Interviewer: Our target is the protein component of ribonuclease P from Clostridium novyi, and the binder is a helical miniprotein of 64 residues. What surface does it cover?

Target: MKKNERIRKNIEFRRVYRRGKSYSNSLLVLYVFKNNNNVDTSRVGISVSKKVGNSVVRSRVKRLISESYRLNCSNIKEKYDLVFVARNKSKDKTYKEIEGSVTNLLKRAGLYN

Starting binder: SKVDEIIVLLQQYSAENSDEIMGQILELNKQMMIEAESEEEMQRAFRVLEESLETVDELDEAFQ

Computed backbone of the complex, before any changes:
């Protein structure tokens, strides 16, 4: 993955929450913000609340969301900042179920070319 | 307050767990984040979002 494809700074997460449009399903919420400063790409942030589970559970959920996006982002519009927020039900889900939730939100947000 | 409005929407969600009501909850949370002027207020707005989603999840399970 390119080095600038991840959102890591709190200020960047806050900008997406503050200015982005939201979409949700039973497992995830997705915030979408057009960021013209991005070059040739879109960036992803992932938030998993402590209420979803312990650190092992949260790391697994974060990894499943990250991998789902990485494997399904080849035809995604560029210059967007995306933040996924895990809902409680995501803690018990398989990769395939998380992948379905991720792609569903990307499609509803109109992010596929 | 927007928190009071969210509580009312959660009560309505318990009666008819609809995508429209979920969208209204998310919009109010976005407005809280827009209005936040400090890191503390922004963290509070995010906590309200997390609690709202947790409550919705519990309600959805009750309707299974």
């Amino acid at each position: 993955m390119k080095k600038n494809e991840r959102i890591r700074k709190n200020i960047e997460f806050r900008r997406v929450y503050r200015r982005g449009k939201s979409y949700s399903n039973s497992l995830l919420v997705l915030y979408v913000f057009k960021n013209n400063n991005n070059v040739d790409t879109s960036r992803v942030g992932i938030s998993v609340s402590k209420k979803v589970g312990n650190s092992v559970v949260r790391s697994r959920v974060k990894r499943l969301i990250s991998e789902s996006y990485r494997l399904n982002c080849s035809n995604i519009k560029e210059k967007y900042d995306l933040v996924f927020v895990a809902r409680n039900k995501s803690k018990d889900k398989t990769y395939k179920e998380i992948e379905g939730s991720v792609t569903n939100l990307l499609k509803r947000a109109g992010l596929y070319n | 307050s927007k928190v009071d409005e969210i509580i009312v929407l959660l009560q309505q969600y318990s009666a008819e767990n609809s995508d429209e009501i979920m969208g209204q909850i998310l919009e109010l949370n976005k407005q809280m984040m827009i209005e936040a002027e400090s890191e503390e207020e922004m963290q509070r707005a995010f906590r309200v979002l997390e609690e709202s989603l947790e409550t919705v999840d519990e309600l959805d399970e009750a309707f299974q």

Designer: A patch of strands bordered by helices and loops. The target's strands present S22, S24, V29, Y31 and V85, and around them lie Y17 and basic residues such as R14, R18, K51 and R87. Every structure and outcome we discuss is computed, not measured. We compare each mutant with the parent sequence, meaning the best design so far. The starting binder has no reliably predicted placement.

Interviewer: Would L49I tighten or loosen the predicted grip on the target?

Designer: Loosen it. The swap keeps this position in the binder's third helix hydrophobic but moves the branch closer to the backbone. Neither version docks convincingly, so contacts can't explain the decline. The parent stays.

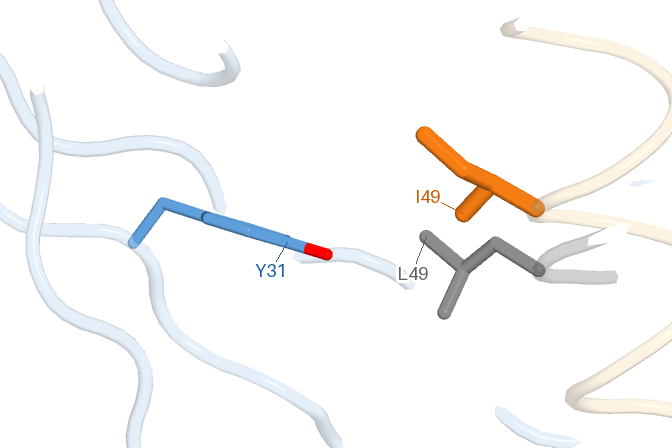
Close-up of L49I near target Y31, with the old side chain gray, the new one orange and target residues blue. Throughout, dashed lines are the polar contacts of just the one model drawn; the description keeps to bonds found in a majority of the models.

Interviewer: Evaluate L53V: better binder, worse binder, or equivalent?

Designer: A worse binder, by prediction. Valine is shorter than leucine and less favorable in a helix, which might matter one turn further along helix 3. Again there is no dependable pose to check that against, and we keep leucine.

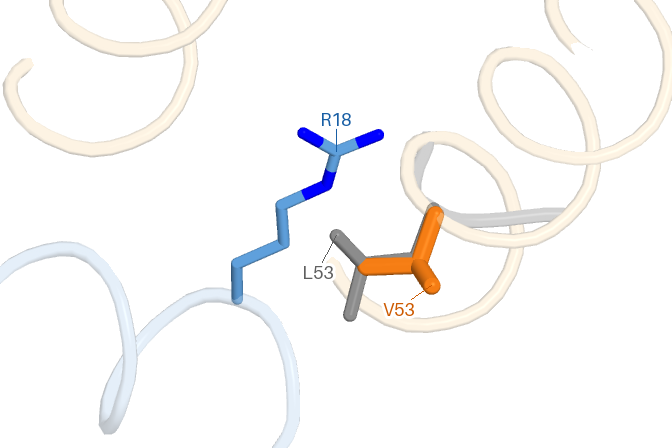
Close-up of L53V with target R18, the old binder laid onto the new pose.

Interviewer: Predict the consequence of E50L for target engagement.

Designer: Probably stronger engagement. The binder now takes a definite position, with L50 in helix 3 resting against the target's loop residue S49. Leucine may offer a useful packing surface in this sequence, though one contact hardly explains the whole pose. This mutant becomes the parent.

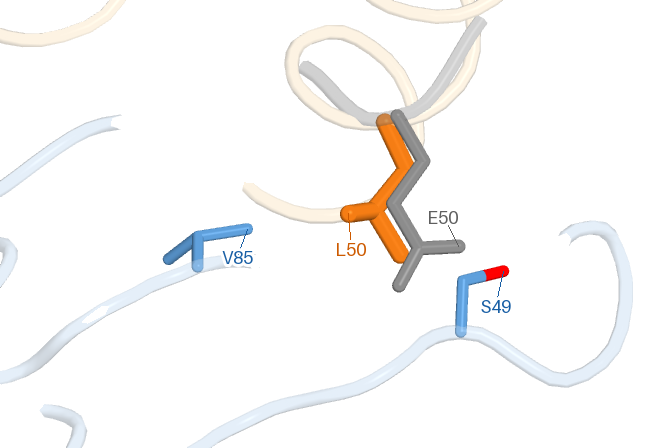
Close-up of E50L with target S49 and V85.

Interviewer: Which direction does predicted binding move with K30I+M33Y+A36S?

Designer: Sharply downward. In the parent's second helix, K30 hydrogen-bonds to the backbone of target G20, while M33 lies against target Y17 and R18. The backbones of M33 and the binder's loop residue A36 also hydrogen-bond to that R18. The mutant has no convincing pose. Isoleucine can't replace lysine's side-chain bond, and tyrosine may fit poorly, but the swaps can't be judged separately. None is kept.

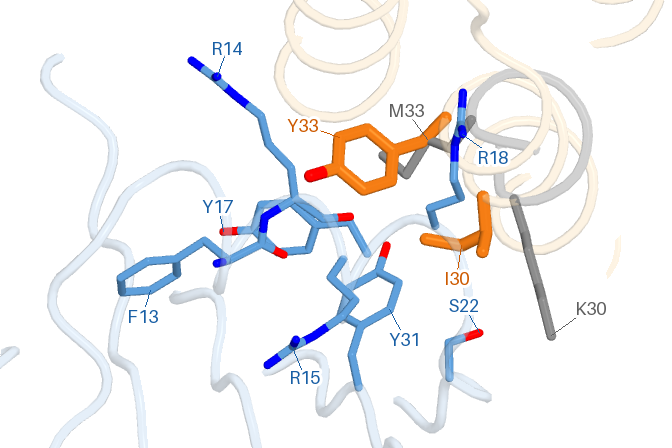
Close-up of K30I+M33Y laid onto the earlier design's pose, with target residues including Y17, R18 and S22.

Interviewer: Is binding expected to be enhanced by F46I+L49R+L50E?

Designer: Yes, greatly enhanced. All three sit in helix 3. Where L49 leaned on target Y31, R49 hydrogen-bonds to it and packs against target Y17 and V85. F46 lay against Y17, whereas I46 only grazes it. The restored E50 meets target S49 just as leucine did. Elsewhere, binder K30 gains packing on target R18 and R19, and A36 loses its backbone bond to R18.

Arginine plausibly suits this spot because its long stem can cover nonpolar surface while its tip reaches a tyrosine hydroxyl. The smaller residue at 46 may give it room, but no mutant isolates either effect. This is the new parent.

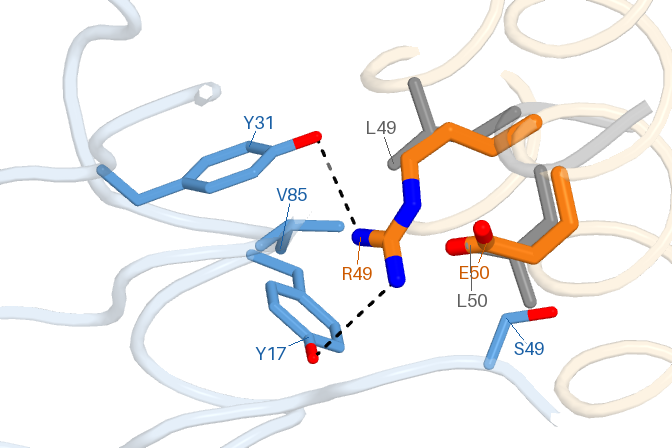
Close-up of L49R+L50E with target Y17, Y31, S49 and V85.

Interviewer: What's the predicted effect of S52T on binding?

Designer: Negative, and strongly so. Neither serine nor threonine at this helix 3 position makes a lasting target contact, yet binder R49 loses its packing on target V85. The extra methyl group may disturb the helix nearby, although the contacts don't show how. Serine stays.

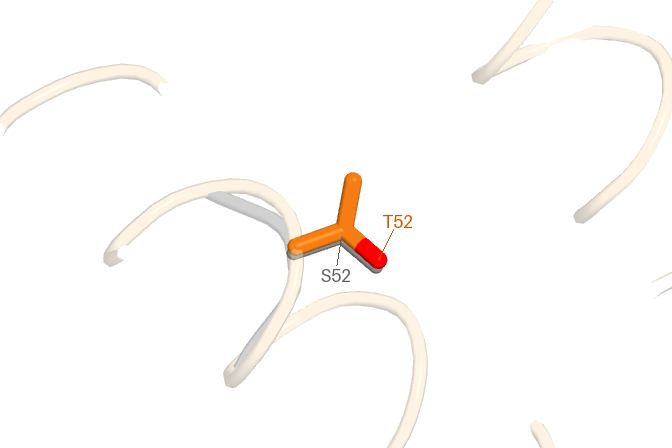
Close-up of S52T, with no target residue near enough to be drawn.

Interviewer: Would E39R tighten or loosen the grip?

Designer: Loosen it considerably, in the model. E39, early in helix 3, forms a salt bridge with target R14, and arginine finds no steady partner there. Binder K30 also leaves target R18, R49 loses its bond to target Y31, and E54 loses its salt bridge with target K51. Replacing attraction with likely repulsion seems to unsettle the wider interface, so we retain E39.

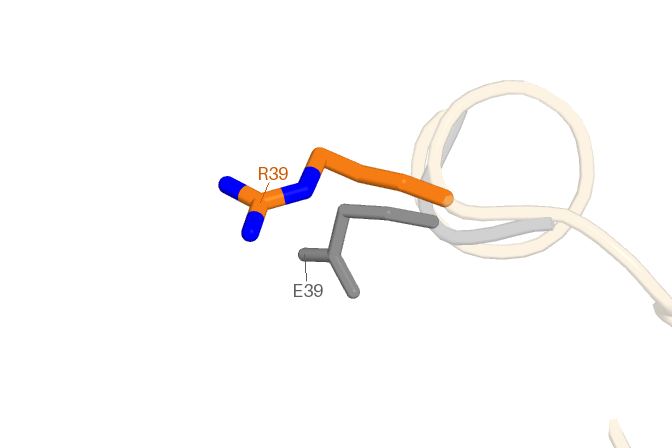
Close-up of E39R, the old binder laid onto the new pose, with no target residue close enough to be drawn.

Interviewer: Evaluate K2Y+D4N+S52T: better, worse, or equivalent?

Designer: A much worse binder is predicted. None of these positions holds the target in the parent. Y2, in helix 1, now hydrogen-bonds to target K51, but the binder sits in a different pose, and N4 and T52 make no steady contact. S52T is already very costly alone, so we can't blame the helix 1 swaps. A new hydrogen bond needn't mean a better interface, and the parent stands.

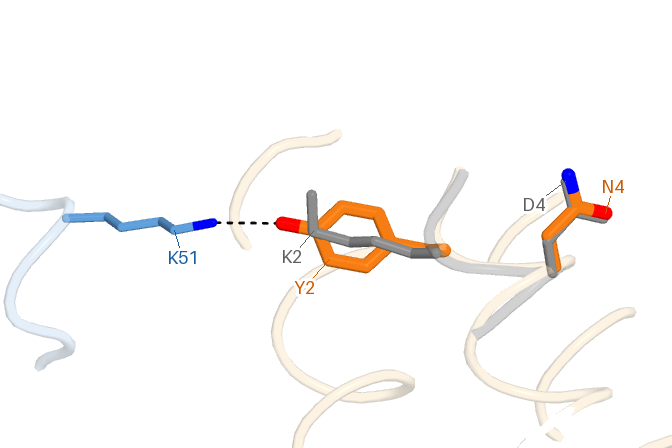
Close-up of K2Y+D4N with target K51, the old binder laid onto the new pose.

Interviewer: Predict the consequence of M33R+R49K+D57N for engagement.

Designer: Probably far weaker engagement. The parent's M33 packs against target Y17, R49 spans target Y17, Y31 and V85, and D57 in helix 3 pairs with target R87. The mutant can't be placed reliably. Position 33 gains positive charge beside a basic helix, 49 loses arginine's broad tip, and 57 loses the charge for its salt bridge. Any of these could hurt, and none carries forward.

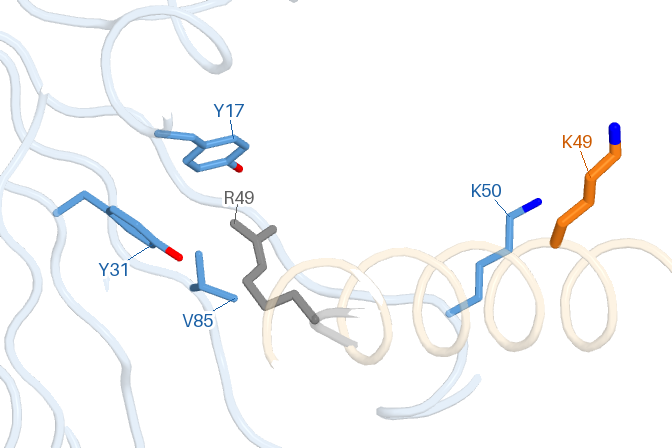
Close-up of R49K laid onto the earlier design's pose, with target Y17, Y31, K50 and V85.

Interviewer: Which direction does binding move with L26I?

Designer: The prediction moves steeply downward. L26 in helix 2 sits against S22 on a target strand, and with isoleucine the docking becomes uncertain. The two are the same size and similarly hydrophobic, so I infer that shape or helix preference matters here. We stay with leucine.

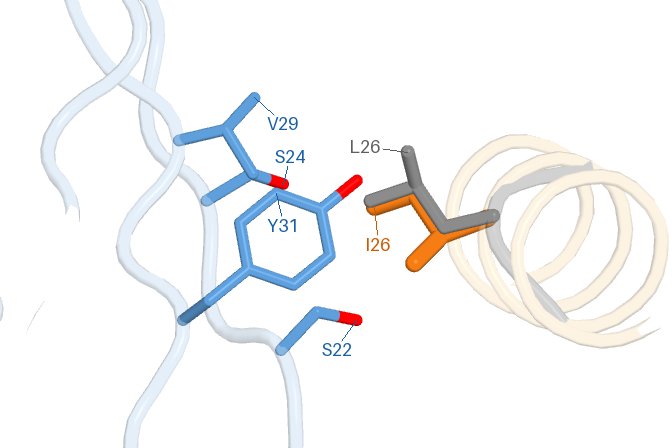
Close-up of L26I laid onto the earlier design's pose, with target S22, S24, V29 and Y31.

Interviewer: Is binding enhanced by R49W+L53W+D57S?

Designer: No, it's expected to be greatly diminished. These lie on successive turns of helix 3, where R49 bonds to target Y31, L53 covers target V29, and D57 bridges to target R87. No trustworthy pose remains. Two tryptophans may be too bulky against the strands, and serine can't form a salt bridge, but their shares are unknown. The parent is unchanged.

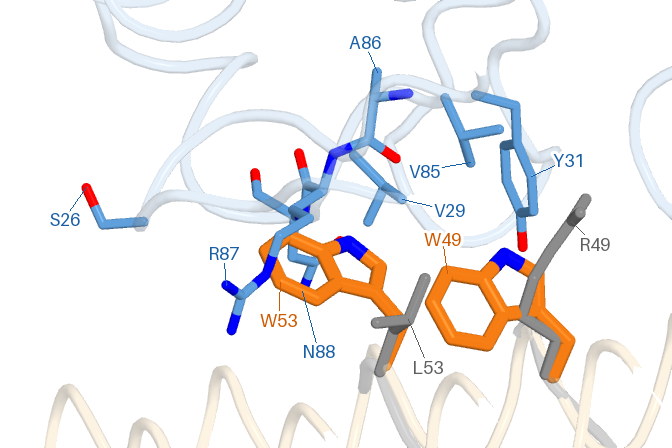
Close-up of R49W+L53W laid onto the earlier design's pose, with target residues including V29, Y31, V85 and R87.

Interviewer: What's the computed effect of E39Y on binding?

Designer: Negative, by a wide margin. The salt bridge to target R14 is no longer possible, and the binder has no clear placement. Since neutral tyrosine fares badly as well as positive arginine, the likely lesson is that this position needs the negative charge itself. Glutamate remains.

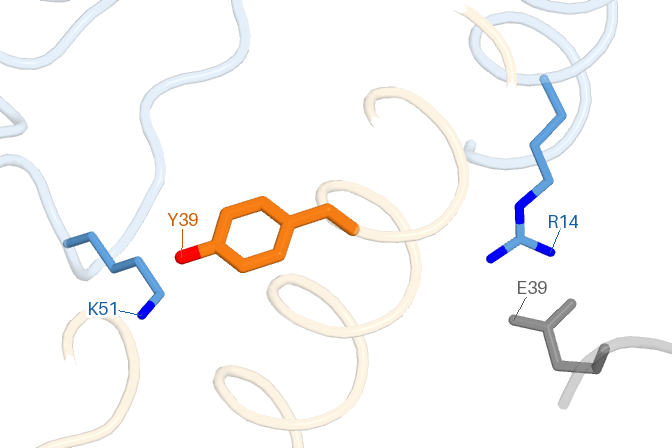
Close-up of E39Y laid onto the earlier design's pose, with target R14 and K51.

Interviewer: Would M42E tighten or loosen the predicted grip?

Designer: Loosen it a great deal. M42 in helix 3 packs along target R14, and the glutamate mutant lacks a dependable pose. An acid beside an arginine sounds attractive, but that arginine already pairs with binder E39. Methionine probably supplies nonpolar cover that a second acid can't, so it stays.

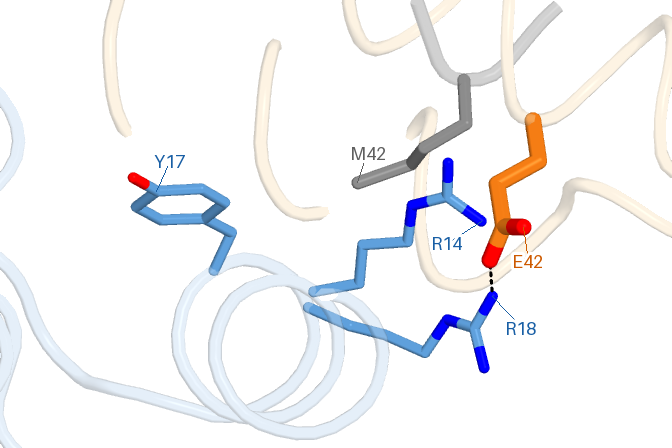
Close-up of M42E with target R14, Y17 and R18.

Interviewer: Evaluate Q43R: better, worse, or equivalent?

Designer: Much worse, according to the prediction. Q43 in helix 3 only brushes target R14, yet arginine leaves the binder's position unresolved. So light a contact explains little, though a positive charge this near R14 may be repelled. We keep glutamine.

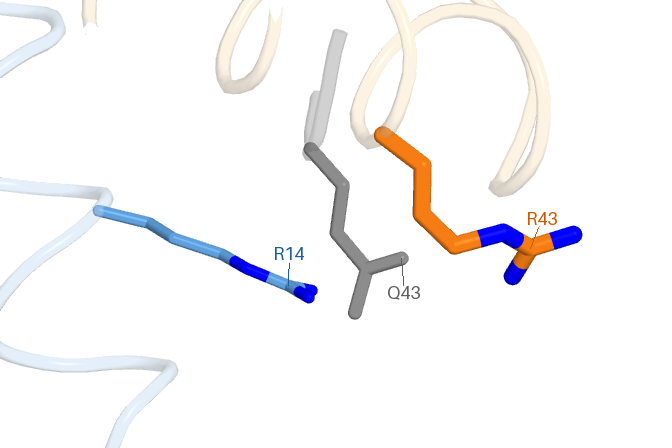
Close-up of Q43R with target R14.

Interviewer: Predict the consequence of A36E+I46F+R49Y for engagement.

Designer: Probably much weaker engagement. In the parent, the loop's A36 skims target R18, I46 skims target Y17, and R49 both packs there and bonds to target Y31. The mutant yields no credible docking. Two aromatic rings may crowd the target's tyrosines, but the loop swap could also contribute. All three are dropped.

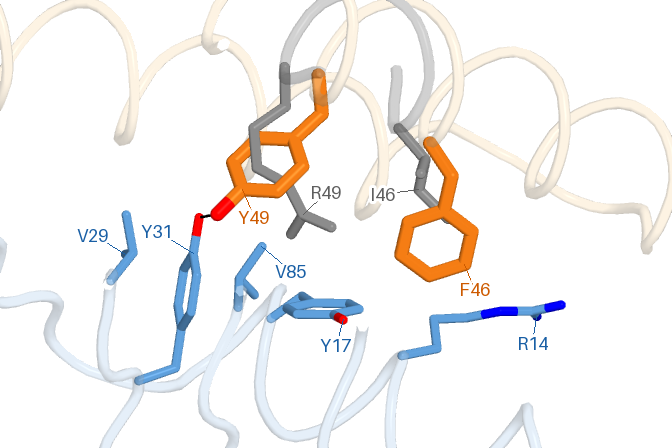
Close-up of I46F+R49Y with target R14, Y17, V29, Y31 and V85.

Interviewer: Which direction does binding move with M22R?

Designer: Far downward, as modelled. Binder M22 in helix 2 lightly touches target S24 and R87, while the mutant has no reliable pose. The new arginine might repel R87 or compete with it for binder D57, though the contacts can't confirm either. Methionine stays.

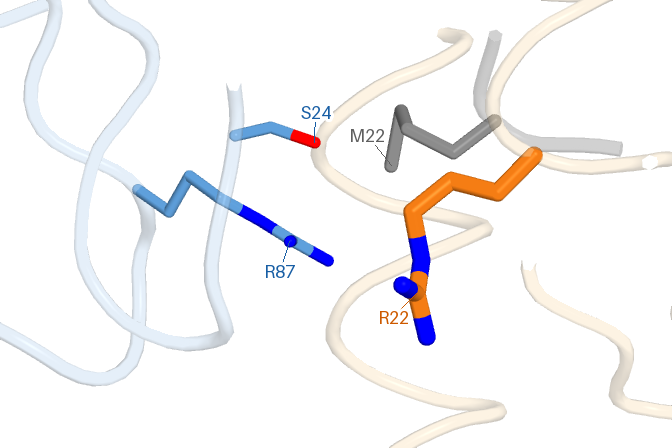
Close-up of M22R laid onto the earlier design's pose, with target S24 and R87.

Interviewer: Which design comes out best overall?

Designer: The one from F46I+L49R+L50E. Because position 50 returns to glutamate, it differs from the start only by F46I+L49R. It is predicted to bind far better, with a confidently modelled interface.

Final binder: SKVDEIIVLLQQYSAENSDEIMGQILELNKQMMIEAESEEEMQRAIRVREESLETVDELDEAFQ

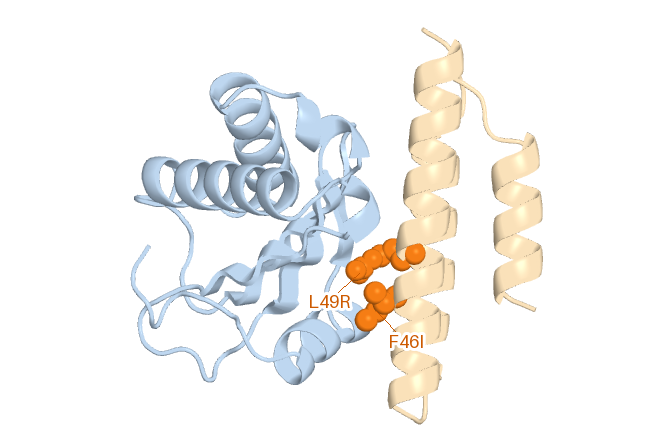
The whole final complex, with the target pale blue, the binder pale orange and the side chains that differ from the start as orange spheres.

Interviewer: So what does this target want from a binder?

Designer: The predictions favor two helices that pack against its central patch and meet the basic rim with acids. In helix 3, they favor arginine at 49, together with isoleucine at 46, reaching target Y17, Y31 and V85. Binder E39, E54 and D57 pair with target R14, K51 and R87 respectively, with the evidence clearest for E39. Nonpolar M42 and L53 cover target R14 and V29, while position 50 meets target S49 as either glutamate or leucine.

In helix 2, they favor leucine at 26 against target S22, lysine at 30 along target R18 and R19 and bonded to the G20 backbone, and nonpolar M33 and I34 against target Y17 and R18.

They argue against arginine at binder positions 22, 39 and 43, tyrosine at 39, glutamate at 42, and side chains that branch next to the backbone at 26, 52 and 53. Large aromatics around 49 and 53 also look unpromising, though those appear only alongside other swaps.